# A minibinder for the histidine loop of a NarL/FixJ-family response regulator

## The site and the starting design

A histidine on a target loop is the hub of this site: more of the binder's side chains gather on it than on any other target residue. The target is a DNA-binding response regulator of the NarL/FixJ family, from Hymenobacteraceae, and the sequence used here may be only one domain of it. The binder is a 74-residue helical minibinder.

Everything below, structures and outcomes alike, is computed by a prediction model rather than measured, and real binding may differ.

Target: MQLSIAQIIGKQIAVLDVDGLKVYEKLQESYKPHEKIVLSFEGLRHVTSAFLNAALGRFLLSTPQPEEAKSAIELNGIDNRAILNKVNEIYKLALDPKAREIRENARNQELGIHE

Starting design: SRREVNRAGRRFAKAYDQAMSGDKALQRTALRTFQQLLVVAEGMLDDPEVRANALDLMSFSRVMIEETKRKLAQ

The histidine is the target's H46. In the starting design, the binder's helix 1 brings F12 and Y16 to it, and helix 3 brings F60, V63 and M64. F12 also packs on the target's I13 and V15, while Y16 reaches Q12, I13 and R45. Around this patch lies a polar rim. Binder N6 hydrogen-bonds to target D17, binder N53 to T48 and the backbone of A50, and binder D56 to S49, with a salt bridge to K86. At the other end, binder E67 forms a salt bridge with target R45.

## H46 and the T48–A50 stretch

Entry for Y16W: relative to the best design so far, here the starting design, binding is predicted to deteriorate. On helix 1, Y16 hydrogen-bonds to target Q12 and packs on I13, R45 and H46. W16 packs only on Q12 and I13, and the binder's M64 also loses its contact with H46. Tryptophan is aromatic too, but it is bulkier and lacks tyrosine's hydroxyl, which probably costs the polar contact here. The starting design stays the best.

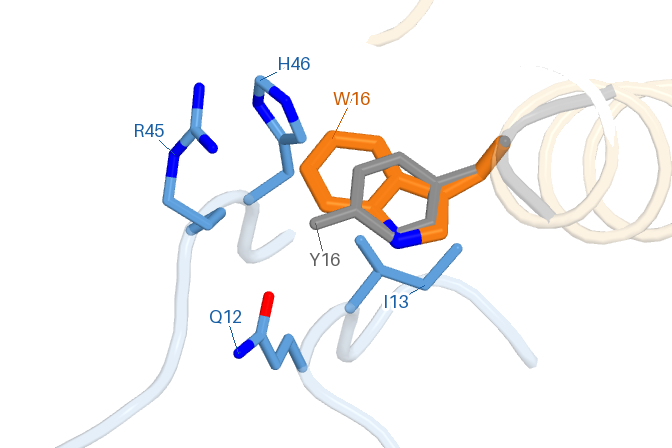
Close-up of Y16W with target residues Q12, I13, R45 and H46; the old side chain is gray, the new one orange and the target's residues blue. Here and below, any dashes link polar atoms that lie close in one sampled model; the text follows the consensus of the predictions, so the two can differ.

Summary for N53R: a large predicted setback. N53, on helix 3, hydrogen-bonds to target T48 and to the backbone of A50, and packs on A50. The model cannot place the arginine mutant reliably, so there are no new contacts to interpret. A long, charged side chain is plausibly a poor substitute for a compact, neutral amide at this spot. The starting design is kept.

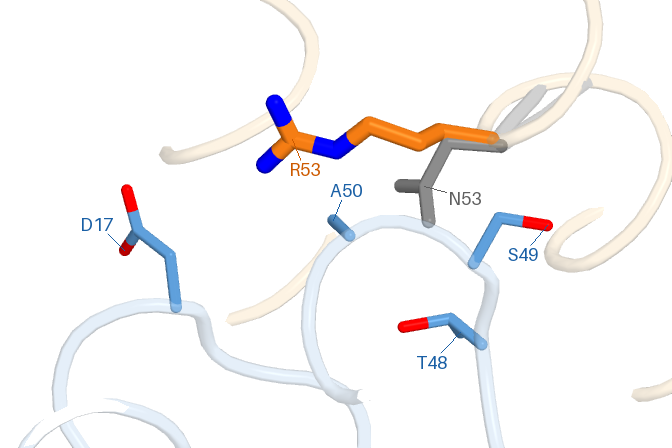
Close-up of N53R, with the variant laid onto the earlier design's pose, beside target residues D17, T48, S49 and A50.

With F60L in place, the mutant is predicted to underperform the best design so far by a wide margin. F60 sits on helix 3 and packs on target H46, V47 and T48; L60 keeps only H46. Other contacts shift as well: binder Y16 exchanges its hydrogen bond to Q12 for one to R45, N53 loses its bond to T48, and R10 gains packing on L16. The loss of the aromatic ring may be what narrows the contact. The replacement is dropped.

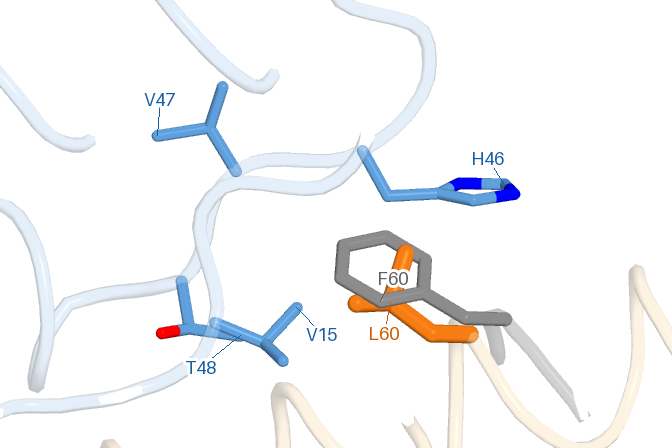
Close-up of F60L with target residues V15, H46, V47 and T48.

Our model suggests that F60Y, at the same helix 3 position, does not appreciably affect recognition of the target. Y60 packs on H46, V47 and T48 just as F60 does, and adds a hydrogen bond to the backbone of V47. Binder D56 also comes to pack on target K86. Keeping the aromatic ring probably preserves the contact, but the added polar bond brings no predicted gain. The starting design remains the reference.

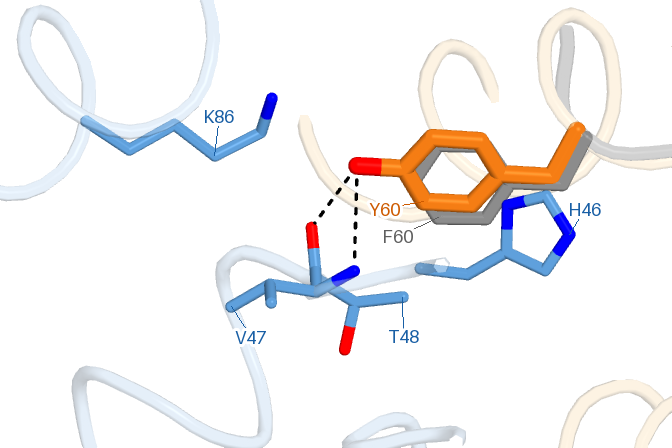
Close-up of F60Y with target residues H46, V47, T48 and K86.

Introduce A52V and what you get is a predicted decline in binding. Residue 52 lies on helix 3 at the edge of the contact, where alanine and valine alike only graze target S49. The visible change is at a neighbor: binder D56 loses its side-chain hydrogen bond to S49. The extra bulk of valine may disturb that arrangement. A52 stays.

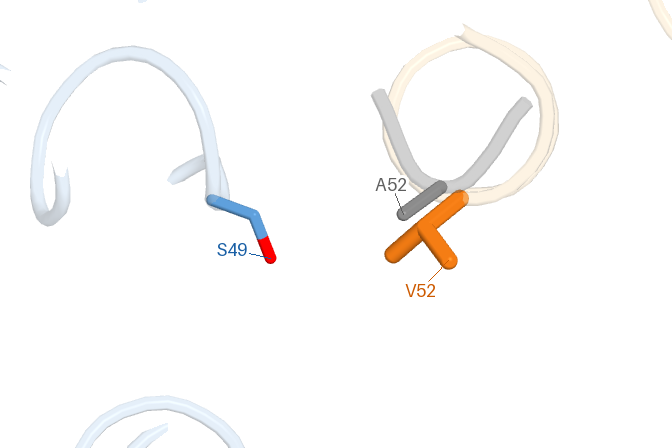
Close-up of A52V with target residue S49.

## R45 beside the histidine

In our computational screen, M64E is predicted to strengthen binding. On helix 3, M64 packs on target H46. E64 instead forms a salt bridge with R45 and a hydrogen bond to H46. There are costs nearby, since binder Y16 no longer packs on H46 and E67 gives up its own salt bridge with R45. A negative charge beside a target arginine is a natural match, and that is the likely source of the gain. M64E is carried forward and becomes the best design so far.

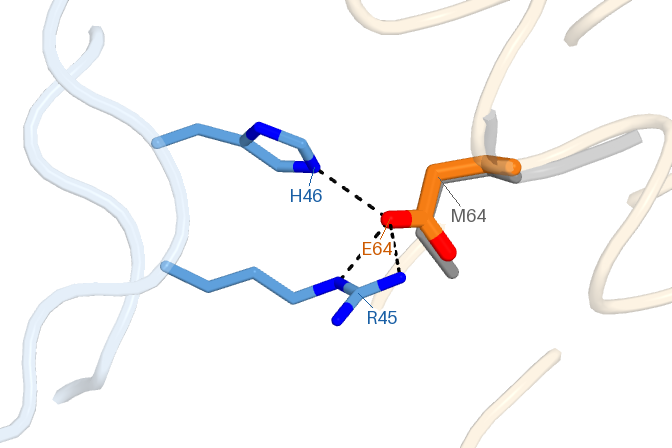
Close-up of M64E with target residues R45 and H46.

## D17, H46 and the V15–L16 loop

Entry for N6Q: relative to the best design so far, binding is predicted to persist essentially unchanged. N6 is on helix 1 and, in the current model, only grazes target D17. The longer Q6 hydrogen-bonds to D17 and packs on it. Both residues carry the same neutral amide, and the closer contact does not translate into a predicted advantage. N6 is retained.

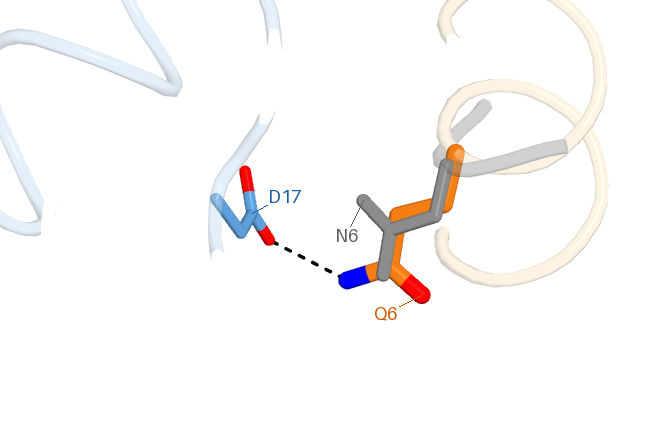
Close-up of N6Q with target residue D17.

Summary for V63E: a neutral change, as predicted. V63 on helix 3 packs on target H46, and E63 does the same. The switch from a greasy side chain to a charged one therefore leaves the listed contact intact, which fits the flat outcome. The position probably tolerates either character. V63 stays in the best design so far.

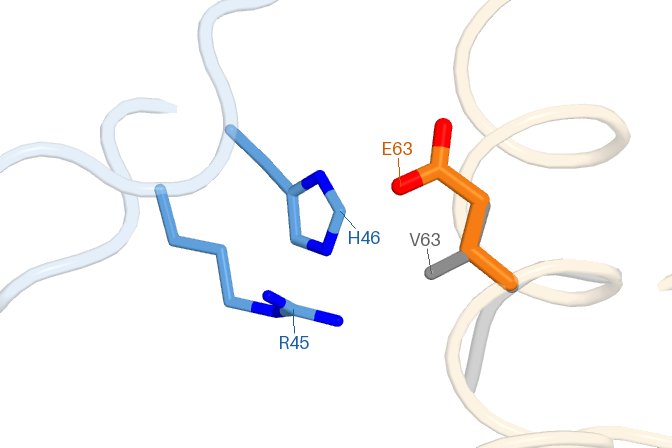
Close-up of V63E with target residues R45 and H46.

With G9A in place, the mutant is predicted to outperform the best design so far. Residue 9 sits on helix 1 near target V15 and L16, and both glycine and alanine barely reach them, so the contacts do not explain the gain. Alanine generally suits a helix better than glycine, so a steadier helix 1 is one possible reason. G9A joins M64E in the new best design.

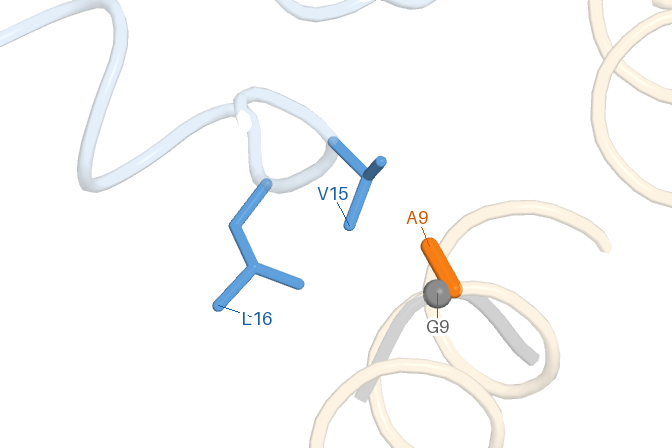
Close-up of G9A with target residues V15 and L16.

Our model suggests that N6Q, tried again now that A9 is present, does not appreciably affect recognition of the target. This time N6 starts with a hydrogen bond to D17. Q6 bonds to the backbone of D17 instead, and packs on that residue. One polar contact replaces another, consistent with a level result. Asparagine is kept.

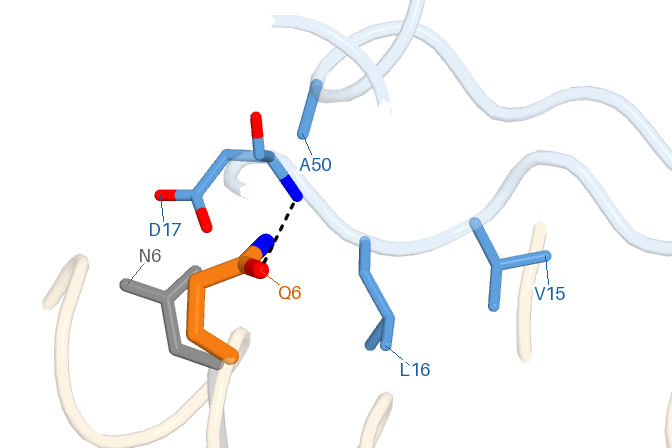
Close-up of N6Q, with the old binder laid onto the new pose, beside target residues V15, L16, D17 and A50.

## The H46–T48 face and its neighbors

Introduce F60A and what you get is a predicted improvement in binding. F60 now packs on target V15, H46, V47 and T48, whereas A60 touches only H46. In exchange, binder D56 packs on K86 and E64 adds packing on H46. The smaller side chain may let these charged neighbors settle closer, though the direct contact at position 60 clearly shrinks. F60A is carried forward, alongside M64E and G9A.

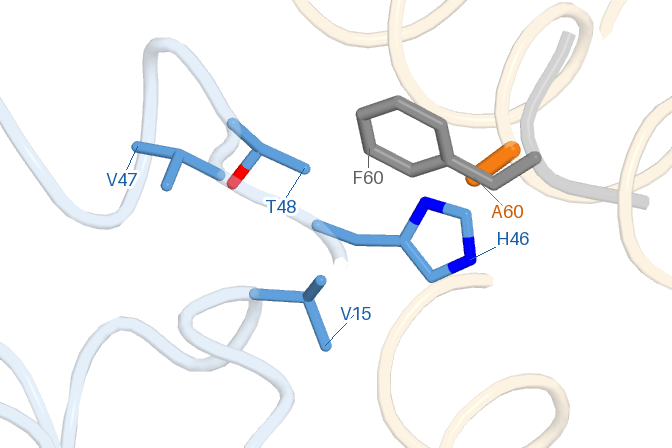
Close-up of F60A with target residues V15, H46, V47 and T48.

In our computational screen, L57N is predicted to weaken binding greatly. L57 is on helix 3 and barely meets target T48, and N57 does no better. The losses fall on binder N53, which gives up its hydrogen bond to T48 and its packing on A50. A greasy leucine with so little target contact may matter chiefly to the binder's own packing, which a polar asparagine would serve poorly. L57 remains.

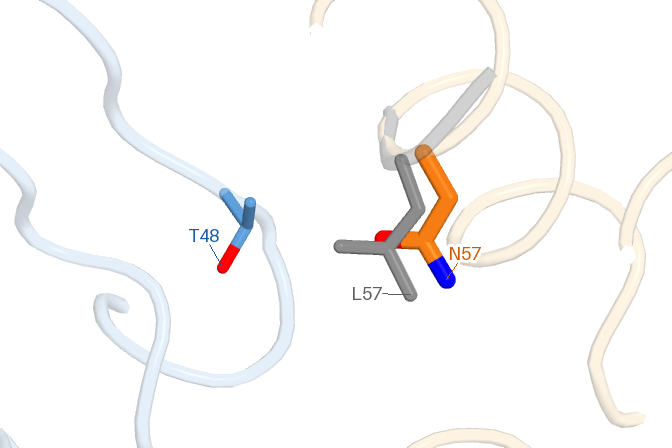
Close-up of L57N with target residue T48.

Entry for N53D: relative to the best design so far, binding is predicted to deteriorate. D53 keeps the hydrogen bond to the backbone of A50 and the packing on that residue, but loses the bond to T48. Aspartate is close to asparagine in size, so the change from a neutral amide to a negative charge is the likelier culprit. N53 is retained.

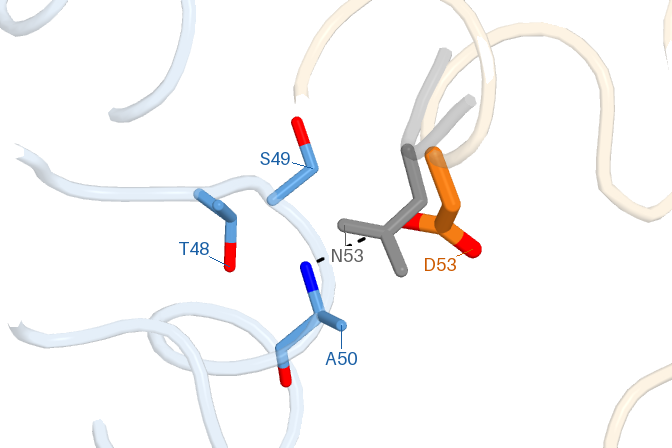
Close-up of N53D with target residues T48, S49 and A50.

## The R45–H46 corner

Summary for E64Y: a large predicted setback. E64 holds target R45 through a salt bridge and H46 through a hydrogen bond and packing. Y64 hydrogen-bonds to both residues and packs on both, and binder E67 takes up a salt bridge with R45. Yet F12 loses H46, Y16 loses its packing on R45, and N53 loses its bond to T48. The bulky ring possibly crowds its neighbors. E64 stays.

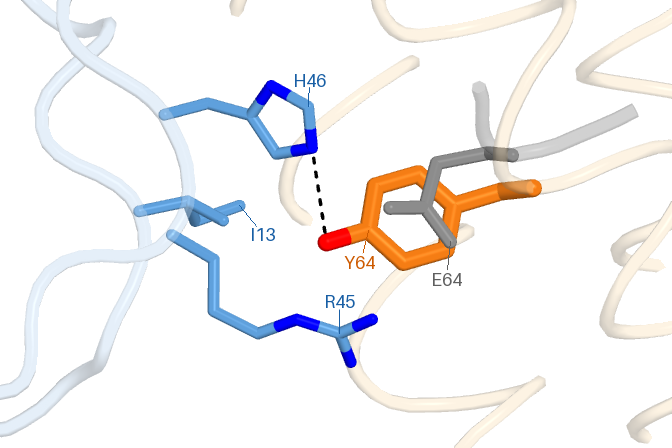
Close-up of E64Y with target residues I13, R45 and H46.

With A60P in place, the mutant is predicted to underperform the best design so far by a wide margin. P60 still packs on target H46, as A60 does. Elsewhere, N6 loses its hydrogen bond to D17, and N53 loses those to T48 and the backbone of A50. Proline is poorly suited to the middle of a helix, so a disturbed helix 3 is the probable cause. Alanine is kept.

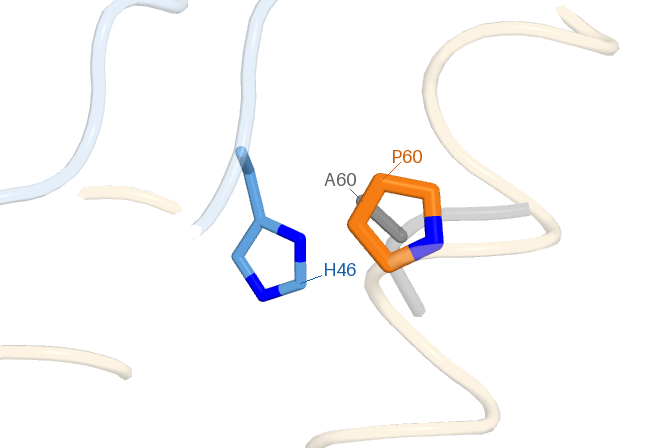
Close-up of A60P with target residue H46.

Our model suggests that R10E does not appreciably affect recognition of the target. Residue 10 is on helix 1, where arginine and glutamate alike make only glancing contact with L16. Reversing the charge changes little, probably because L16 is an uncharged partner that is scarcely engaged. R10 remains.

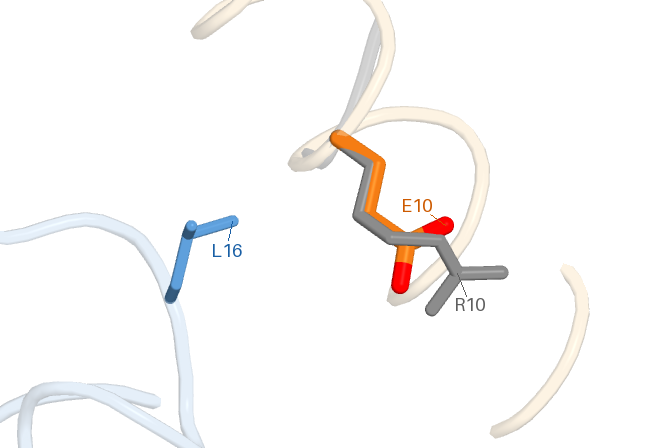
Close-up of R10E with target residue L16.

Introduce E67A and what you get is no real shift in predicted binding. E67, on helix 3, bridged target R45 in the starting design, but in the current one it only grazes that residue, and so does A67. With E64 already paired to R45, the second acid is probably spare. E67 is left in place.

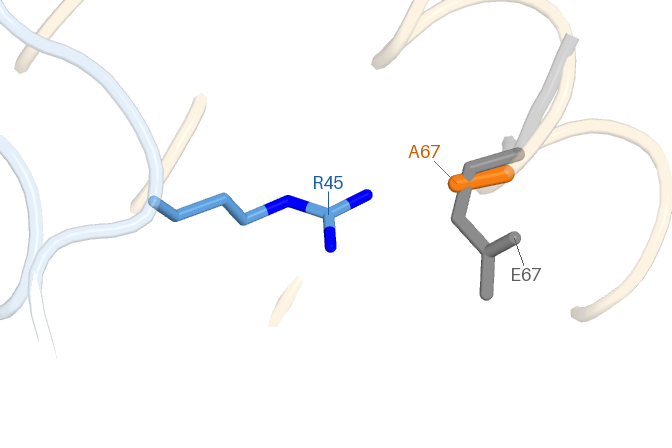
Close-up of E67A with target residue R45.

In our computational screen, A9Y is predicted to weaken binding greatly. On helix 1, A9 hardly contacts target V15 and L16, while Y9 packs on V15 and T48. That new contact comes with losses: N53 drops its hydrogen bond to T48, D56 its packing on T48, and E64 its packing on H46. A large ring probably does not fit between the helix and the loop without displacing others. A9 stays.

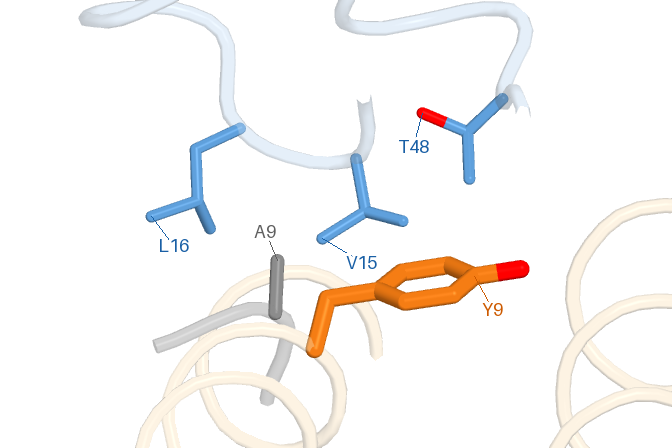
Close-up of A9Y with target residues V15, L16 and T48.

Entry for E64R: relative to the best design so far, binding is predicted to deteriorate sharply. E64 pairs with target R45 and also contacts H46. The model gives no dependable placement for the arginine mutant, so its contacts cannot be read. Putting a positive charge where a negative one met R45 would be expected to cause repulsion. E64 is kept.

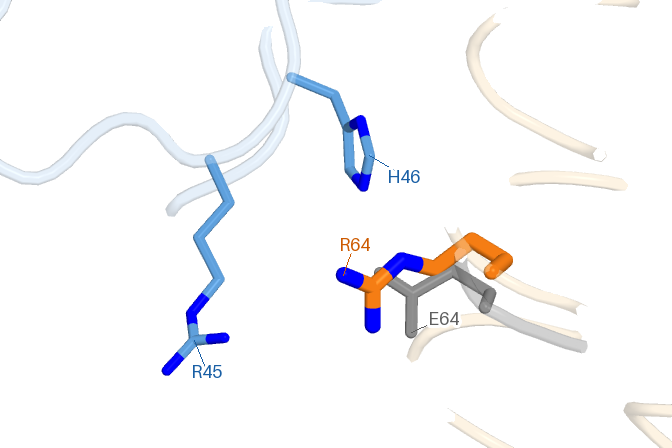
Close-up of E64R with target residues R45 and H46.

## The final design

The overall best is the starting design with M64E/G9A/F60A, and it is predicted to be far better than where it began.

Final design: SRREVNRAARRFAKAYDQAMSGDKALQRTALRTFQQLLVVAEGMLDDPEVRANALDLMSASRVEIEETKRKLAQ

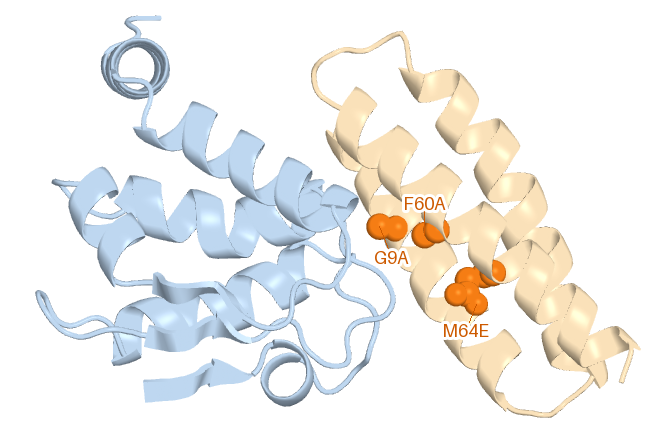
The whole final complex, with the target in pale blue, the binder in pale orange and the side chains that differ from the start as orange spheres.

## What this target wants from a binder

The predictions favor two helices meeting over H46, with polar side chains around the rim. Beside R45 and H46, position 64 calls for an acid: glutamate improves on methionine, while tyrosine and arginine both fare far worse. Once E64 is there, E67 appears dispensable.

Facing T48 and A50, position 53 favors the neutral amide of asparagine; aspartate and arginine both lose out. Position 16 favors tyrosine over tryptophan, and position 6, opposite D17, accepts either asparagine or glutamine. F12, which packs on I13, V15 and H46, and D56, which engages T48, S49 and K86, are never replaced, so their importance is inferred from contacts alone.

Small residues suit the close quarters. Position 9 favors alanine over glycine and strongly disfavors tyrosine, and alanine at 52 is preferred to valine. Position 60 is less tidy. Alanine is the best there, tyrosine matches phenylalanine, and leucine and proline do badly. Leucine and alanine were tried in different backgrounds, however, so size alone is not a safe rule.

The predictions advise against a positive charge facing R45, added bulk at positions 9 and 52, proline within helix 3, and a polar replacement for L57, even though L57 scarcely touches the target. Positions 10 and 63 tolerate a change of charge or polarity, which leaves them free for other needs. A new contact is also no guarantee of a gain: Y9 and Y64 both add contacts, yet both are predicted to bind far less well.